# Antibody Fv variants against the smoothelin-like protein 2 CH domain

Target, the calponin-homology (CH) domain of human smoothelin-like protein 2: SSIKQILLEWCRSKTLGYQHVDLQNFSSSWSDGMAFCALVHSFFPDAFDYNSLSPTQRQKNFELAFTMAENLANCERLIEVEDMMVMGRKPDPMCVFTYVQSLYNHLR

Starting Fv: VH: QVQLQESGPGLVKPSQTLSLTCSFSGFSLSDPDQAVGWIRQPSGKGLEWLAHIYGSNFKAYNPSLKSRLTISKDTSKNQVSLKITSVTAADTAVYFCAHLDFGDELKEYWGQGTLVTVSS VL: DIQMTQSTSSLSASVGDRVTITCRASQSIIFALNWYQQKPGKAVKLLIYYVDNLQSGVPSRFSGSGSGTDYTLTISSLQQEDFATYFCQQTDNFSWTFGQGTKLEIK

Folding the sequences together gives this model.
């Protein structure tokens, strides 16, 4: 398997059972911020209420996920919330992959 | 077949702006999963990364040089440009551009490099 | 910033030798550790990506290993064409950080 597929399967494994998460790629699947929130929550389930989140609140979702990863796992903000908002519904897959690599390193 | 070729002025005077162009073929920066970066190597020394530009127009810069660097692309010409302001002798180096293909397997291809000398 | 250190700047070896080149990261990395070969006057060539994956067209005598902060490039039986400078590099963040290089010379 490619390294991209190995990392994606890890993310799928950690987010199993999380609503609004269907990880197929390193682009559109991450565009509403729910997958980032789910991944972080899977390691810190008491840090926030995942079930209160909405896929329509993209900016809030990115801010929550990036802040929690930074505060709880020392995972630096490699992508700013504004970058994800500007990239829209098809964020750059190399950018997303790079940050998810960092999450893997800091969360696992 | 991916090919990249750097071009630059050869000689630049101190305090001026160095402009470099990477001309490439075999891929497009309008496509997802593509990036072009710039790396330099002073004579007899190691490699120093400068900047990347992505198909999405996302840009990343070496933090120690960020205030002096500007990377841009012209997708219709298959070109990426790098500008370095306020050059000094420390900017004398061979400058490479490189392609990162973020497909099913990571692939990287580098140009042959172009020498830039900063001298009064 | 993650710093990459290649403590050996120069290494002498003979054709047929097993050669190991080491690289240390200032903090733990997992996937994004690459190895490059550079011969004088030639383009830099990617050998190994993500610790242990051979780039297409790279001979199988090259291999990579490591985890955490410590990484190695191994050439199992050195050939004449392998005399070059070898760099490690990390890309766990958007920054590319290179080791200083290890020059492999004929003994």
């Amino acid at each position: 398997s490619s390294i991209k597929q190995i990392l994606l399967e890890w993310c799928r494994s950690k987010t199993l059972g999380y609503q609004h998460v269907d990880l197929q790629n390193f682009s559109s699947s991450w565009s509403d911020g729910m997958a980032f929130c789910a991944l972080v929550h899977s390691f810190f389930p008491d840090a926030f209420d995942y079930n209160s989140l909405s896929p329509t609140q993209r900016q809030k979702n990115f801010e929550l996920a990036f802040t929690m990863a930074e505060n709880l796992a020392n995972c630096e903000r490699l992508i700013e919330v504004e970058d994800m908002m500007v990239m829209g519904r098809k964020p750059d897959p190399m950018c997303v992959f790079t940050y998810v690599q960092s999450l893997y390193n800091h969360l696992r | 077949q991916v090919q990249l070729q750097e071009s630059g002025p050869g000689l630049v005077k101190p305090s001026q702006t160095l402009s470099l162009t990477c001309s490439f073929s075999g891929f497009s920066l309008s496509d997802p999963d593509q990036a072009v970066g710039w790396i330099r190597q002073p004579s007899g020394k190691g490699l120093e990364w400068l900047a990347h530009i992505y198909g999405s127009n996302f840009k990343a810069y070496n933090p120690s040089l960020k205030s002096r660097l500007t990377i841009s692309k012209d997708t219709s010409k298959n070109q990426v440009s790098l500008k370095i302001t306020s050059v000094t002798a420390a900017d004398t180096a061979v400058y490479f551009c490189a392609h990162l293909d973020f497909g099913d397997e990571l692939k990287e291809y580098w140009g042959q490099g172009t020498l830039v000398t900063v001298s009064s | 910033d993650i710093q990459m250190t290649q403590s050996t700047s120069s290494l002498s070896a003979s054709v047929g030798d097993r050669v190991t080149i080491t690289c240390r990261a200032s903090q733990s990395i997992i996937f994004a550790l690459n190895w490059y070969q550079q011969k004088p006057g030639k383009a830099v060539k990617l050998l190994i990506y993500y610790v242990d994956n051979l780039q297409s067209g790279v001979p199988s005598r090259f291999s990579g290993s490591g985890s955490g902060t410590d990484y190695t490039l191994t050439i199992s039986s050195l050939q004449q064409e392998d005399f070059a400078t070898y760099f490690c590099q990390q890309t766990d963040n958007f920054s590319w950080t290179f080791g200083q290089g290890t020059k492999l010379e004929i003994k």

The site was mostly helical. It centred on the target's stretch from Pro93 to Asn105, flanked by Ile3 and Lys4, by Asp83 and Met87, and by the loop residues Leu78, Ile79 and Asp92.

Antibody residues are marked VH or VL, and numbering is sequential along each chain. All structures and binding effects described here were computed, and none was measured.

## 1. VH F102L and VL Y50N

The modelled interface deteriorated sharply with these swaps. In the starting design, VH Phe102 had packed against target Lys4, Pro93, Met94 and Phe97, while VL Tyr50 lay on Ile3 and Phe97 and hydrogen-bonded to Gln101. The mutant could not be placed reliably, perhaps because Phe97 lost both aromatic neighbours at once. The start remained the working design.

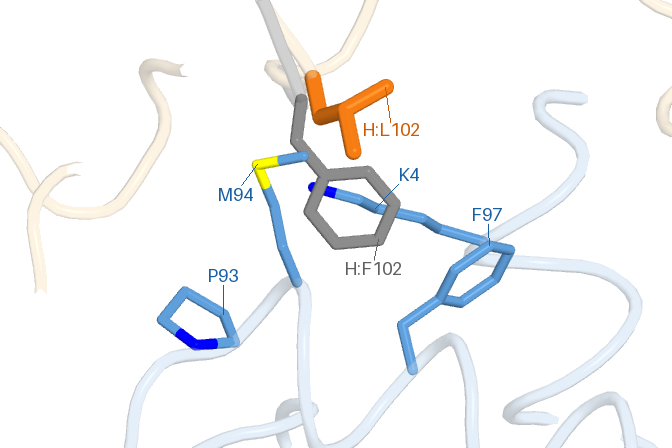
VH F102L is shown with the old side chain in gray, the new one in orange, and target Lys4, Pro93, Met94 and Phe97 in blue. Dashes in these pictures mark polar contacts in a single prediction; only those that persist from model to model count as bonds in the text.

## 2. VH F58L, VH F102Q and VL I30G

This combination improved the modelled interface and became the working design. VH Leu58 kept the phenylalanine's contact with target Cys95 and exchanged Asp83 for Met87. VH Gln102 retained the backbone hydrogen bond to Lys4 and the packing on Met94 and Phe97, but no longer packed on Lys4 or Pro93. VL Gly30 gave up packing on Tyr104, Asn105 and Arg108 for a backbone hydrogen bond to Asn105.

Among other shifts, VH Asp33 gained a salt bridge to Lys4, VH Gly103 lost its bond to that lysine, and VL Ala32 met Gln101. The slimmer side chains may have let the loops resettle, though no swap could be credited alone.

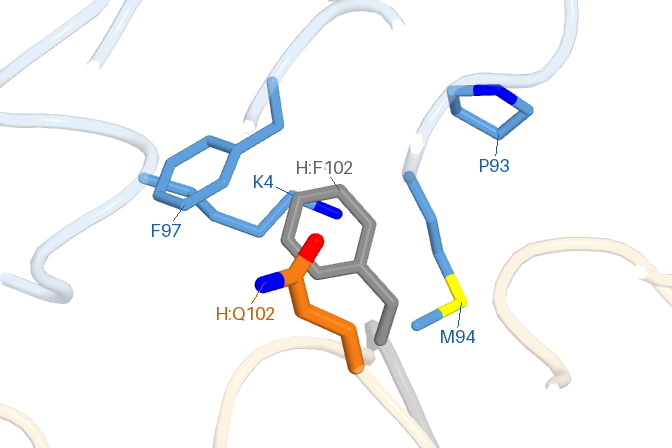
VH F102Q appears beside target Lys4, Pro93, Met94 and Phe97.

## 3. VH G55W

The modelled interface improved with this single swap, which was carried forward. VH Gly55 had only grazed target Asp92, whereas tryptophan packed against Asp92 and Pro93. The extra covered surface probably explained the gain, as aromatic rings sit well against proline.

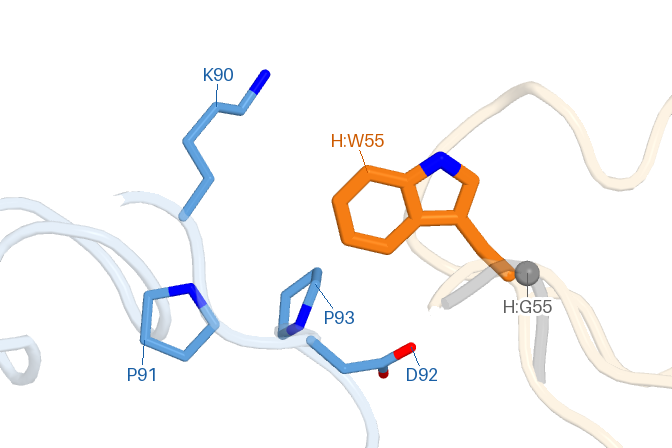
VH G55W is drawn with target Lys90, Pro91, Asp92 and Pro93.

## 4. VH S56H and VL Y50L

A large deterioration of the modelled interface followed, and the pair was dropped. VH Ser56 had hydrogen-bonded to target Asp92 through both backbone and side chain, and VL Tyr50 had covered Ile3 and Phe97. No dependable pose emerged. Histidine may have crowded Asp92, and leucine may have been a poor substitute for the flat ring.

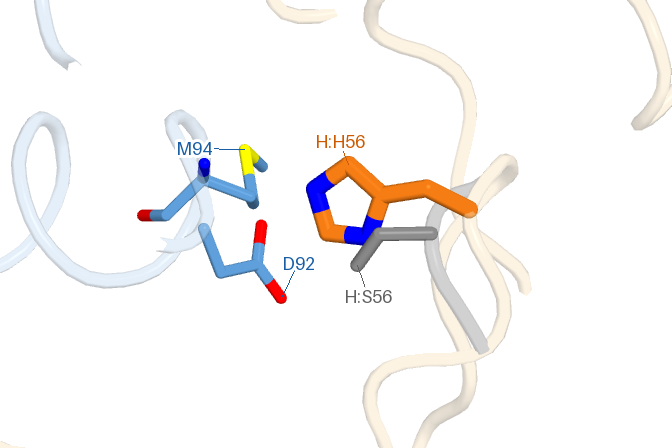
VH S56H is shown near target Asp92 and Met94, with the old binder laid onto the new pose.

## 5. VH Q102F and VL D92L

These swaps left the modelled interface essentially unchanged, so the working design stood. VH Phe102 kept the glutamine's contacts and added packing on target Lys4. VL Leu92 replaced a hydrogen bond to Asn105 with packing on Gln101 and Asn105. Nearby, VH Gly103 regained its bond to Lys4, while VH Asp33 left Pro93 and VL Ala32 left Gln101. Gains and losses apparently cancelled.

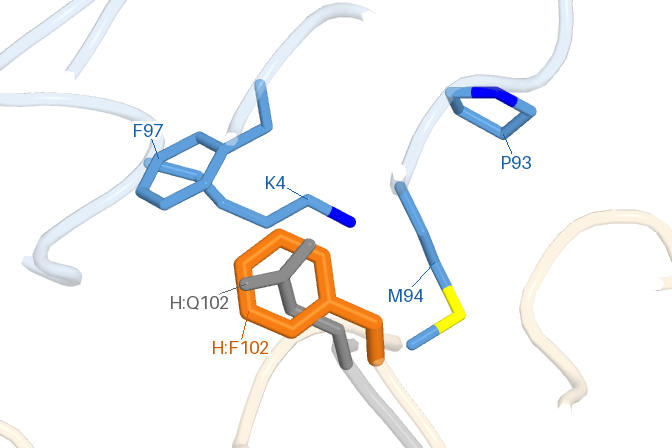
VH Q102F is seen with target Lys4, Pro93, Met94 and Phe97.

## 6. VL I29T and VL A32S

With these polar swaps in CDR-L1, the modelled interface deteriorated badly. VL Ile29 had made a backbone hydrogen bond to target Asn105, and VL Ala32 had rested on Gln101. The mutant had no trustworthy pose, and the old contacts did not explain why, since threonine and serine could in principle have kept them.

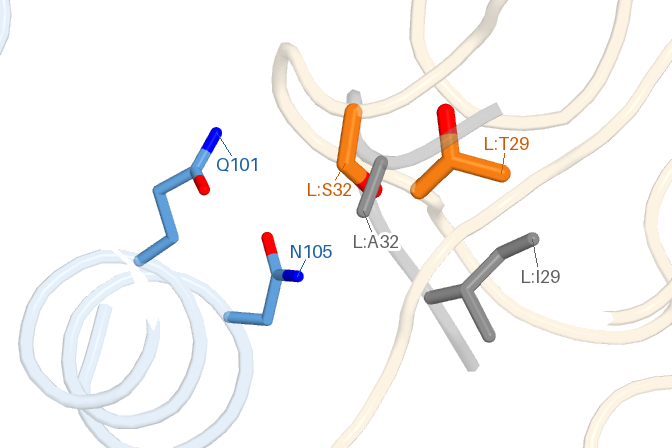
VL A32S and I29T are shown with target Gln101 and Asn105.

## 7. VH Y54F, VH Q102L and VL D92L

The modelled interface deteriorated markedly in this mutant. VH Phe54, lacking the tyrosine hydroxyl, kept target Met94 but lost Asp92 and Cys95, and VH Trp55 also came off Asp92. VH Leu102 held Lys4 and Met94 but lost Phe97. VL Leu92 packed on Gln101 and Ser102 in place of the bond to Asn105. A new hydrogen bond from VL Asn93 to Glu76 seemed too little to offset the thinner central packing.

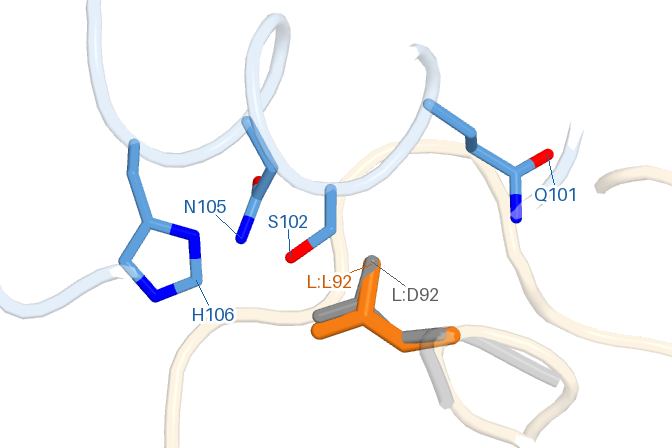
VL D92L appears among target Gln101, Ser102, Asn105 and His106.

## 8. VH L58H, VL G30H and VL D92N

Together these swaps made the modelled interface deteriorate severely. VH Leu58 had nestled against target Asp83, Met87 and Cys95, VL Gly30 had brushed Asn105, and VL Asp92 had hydrogen-bonded to it. A polar histidine may have suited the methionine and cysteine poorly, but without a reliable pose the cause stayed open.

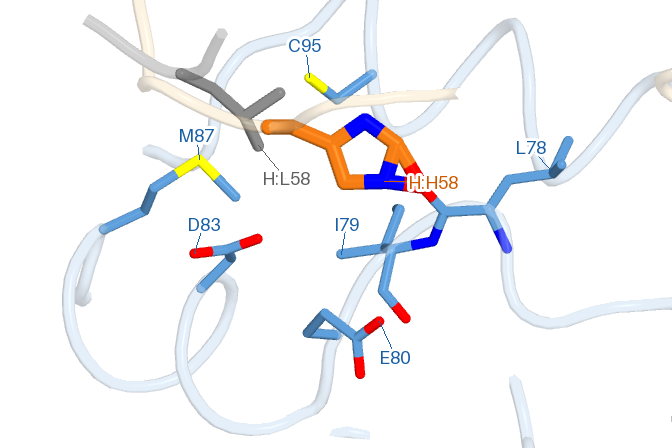
VH L58H is drawn with target residues including Ile79, Asp83, Met87 and Cys95.

## 9. VH S56R

This swap alone caused a steep deterioration of the modelled interface, leaving no credible pose. Arginine might seem a natural partner for target Asp92, but VH Ser56 had already engaged that residue through close hydrogen bonds. The long side chain probably did not fit, a reading consistent with the histidine in mutant 4.

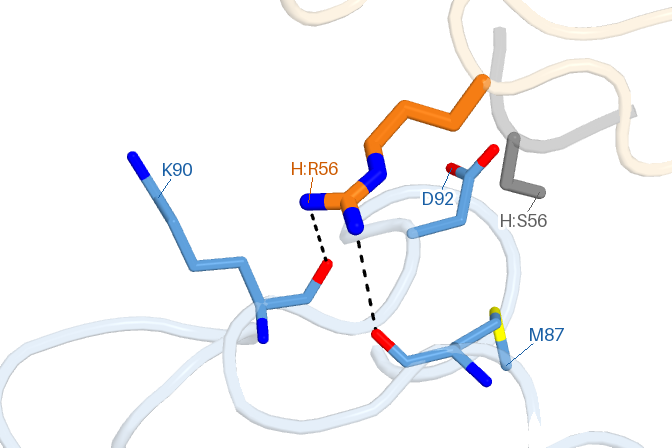
VH S56R is shown beside target Met87, Lys90 and Asp92.

## 10. VH W55S, VH Q102L and VL D92L

The modelled interface deteriorated greatly, and the Fv could not be positioned with confidence. VH Trp55 had covered target Asp92 and Pro93, VH Gln102 had met Lys4, Met94 and Phe97, and VL Asp92 had bonded to Asn105. VH Leu102 was shared with mutants 1 and 7, so its branched shape was a suspect, although it was never tested alone.

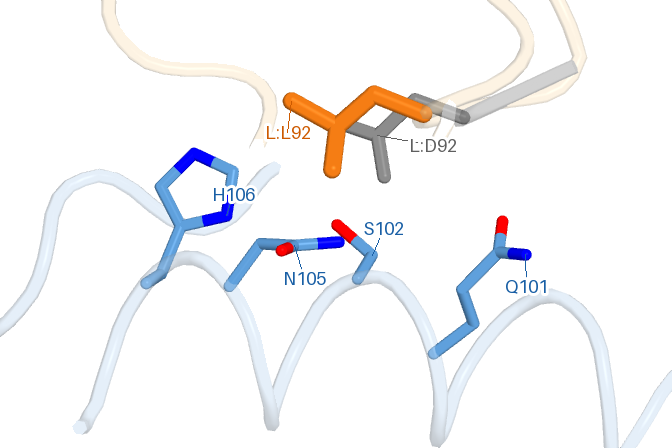
VL D92L is pictured with target Gln101, Ser102, Asn105 and His106.

## 11. VH D33F, VH W55N and VH D104Q

These swaps brought a large deterioration in the modelled interface. VH Phe33 packed on target Lys4, Pro93 and Met94 but could not make the aspartate's salt bridge to Lys4. VH Asn55 traded the tryptophan's packing for a backbone hydrogen bond to Asp92, and VH Gln104, like the aspartate before it, hardly reached Ser2. VH Tyr54 also slipped off Asp92. Removing negative charge near Lys4 plausibly contributed.

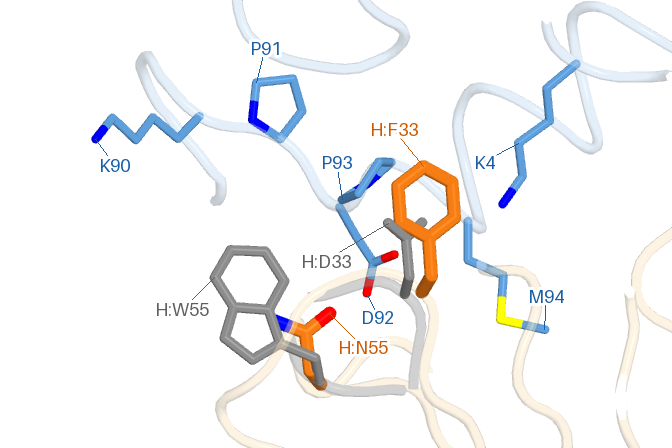
VH D33F and W55N appear with target Lys4 and the stretch from Lys90 to Met94.

## 12. VL N93E

On this swap alone, the modelled interface deteriorated sharply. VL Asn93 had leaned on target Leu78, and the glutamate mutant yielded no reliable placement. A longer, charged side chain may have been costly beside that leucine, particularly with the acidic Glu76 nearby.

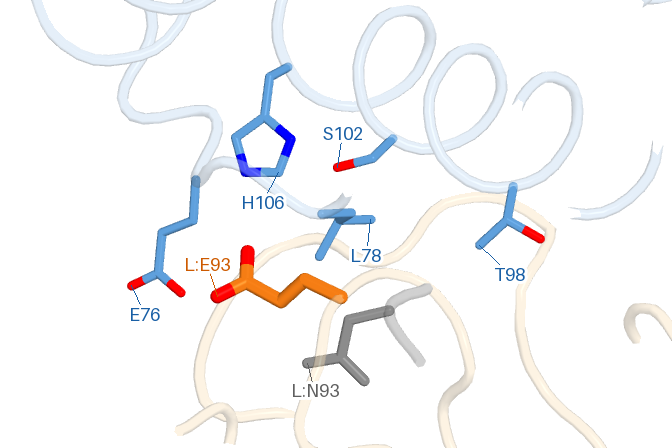
VL N93E is shown with target Glu76, Leu78, Thr98, Ser102 and His106.

## 13. VL I29L, VL F31M and VL A32N

The modelled interface deteriorated heavily with these CDR-L1 swaps, and the pose became uncertain. VL Phe31 had spanned target Ile3, Phe97, Gln101 and Tyr104, with VL Ile29 bonded to Asn105 and VL Ala32 against Gln101. Methionine may have lacked the ring's broad face, and asparagine, like serine in mutant 6, may have been too large or polar for the alanine's place.

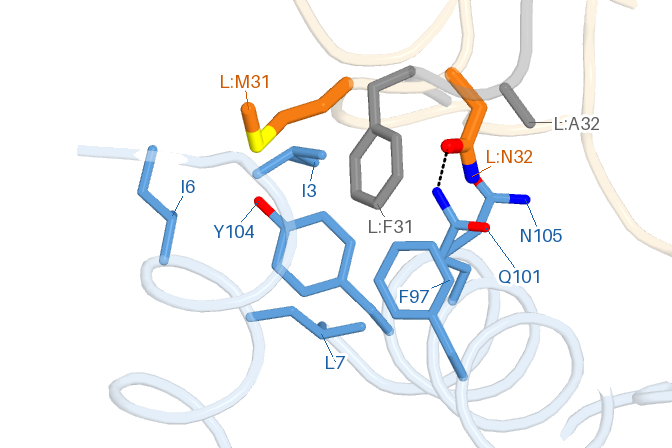
VL F31M and A32N are drawn with target residues including Ile3, Phe97, Gln101 and Tyr104.

## 14. VH W55R and VL D92S

This pair improved the modelled interface, replacing the working design that had stood since mutant 3. VH Arg55 only skimmed target Asp92, where tryptophan had packed on Asp92 and Pro93. VL Ser92 lost the hydrogen bond to Asn105 and made only glancing contact with Leu78, Thr98, Gln101 and Ser102. The contacts did not explain the gain. Longer-range attraction between the arginine and target Asp92 was one possibility, but neither swap was isolated.

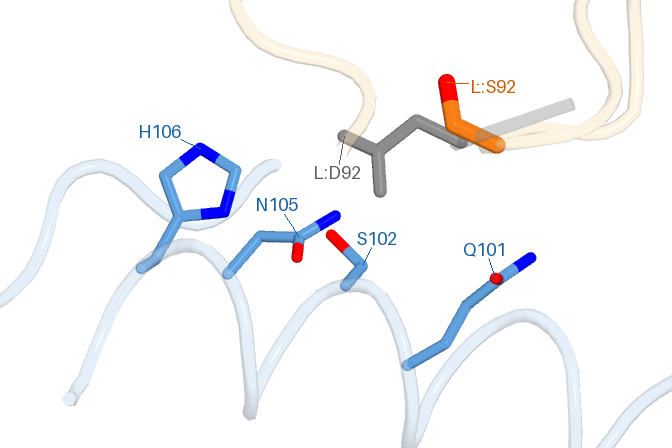
VL D92S is seen beside target Gln101, Ser102, Asn105 and His106.

## The resulting design

Mutant 14 was the best overall, with a confidently modelled interface far better than that of the start. It carried VH G55R, F58L and F102Q, with VL I30G and D92S.

Final Fv: VH: QVQLQESGPGLVKPSQTLSLTCSFSGFSLSDPDQAVGWIRQPSGKGLEWLAHIYRSNLKAYNPSLKSRLTISKDTSKNQVSLKITSVTAADTAVYFCAHLDQGDELKEYWGQGTLVTVSS VL: DIQMTQSTSSLSASVGDRVTITCRASQSIGFALNWYQQKPGKAVKLLIYYVDNLQSGVPSRFSGSGSGTDYTLTISSLQQEDFATYFCQQTSNFSWTFGQGTKLEIK

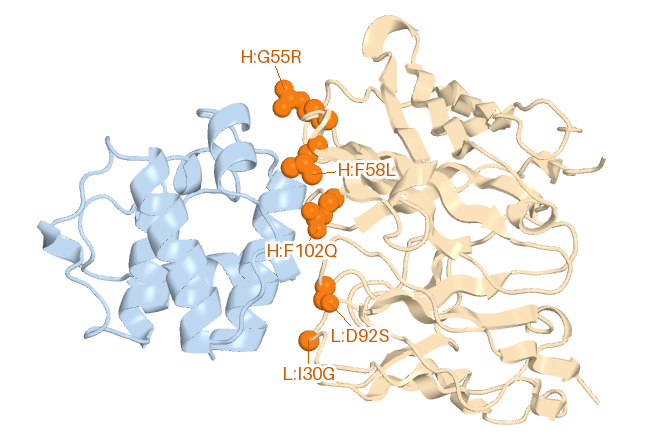
The whole final complex is shown with the target in pale blue, the binder in pale orange, and side chains that differ from the start as orange spheres.

## What the target wanted from a binder

The predictions favored hydrophobic cover over the target's central helix and its neighbours. VH Ala35, Tyr54 and Leu100 gathered around Met94, and VH Leu58 lay on Met87 and Cys95. The rings of VL Phe31 and Tyr50 covered Ile3 and Phe97, while VL Phe94 met Leu78, Ile79, Cys95 and Thr98.

The target's charges were best served by a small hydrogen-bonding residue, VH Ser56, at Asp92 and an acid, VH Asp33, at Lys4. VH position 102 accepted glutamine or phenylalanine. At VH position 55, tryptophan beat glycine, and arginine did well alongside VL Ser92. The best design also had small residues at VL positions 30 and 32.

The clearest things to avoid were arginine at VH position 56 and glutamate at VL position 93, each predicted to harm binding on its own. Evidence from combined swaps also argued, less firmly, against leucine at VH position 102, giving up the salt bridge to Lys4, and replacing VH Tyr54 or VL Ile29, Phe31, Ala32 or Tyr50.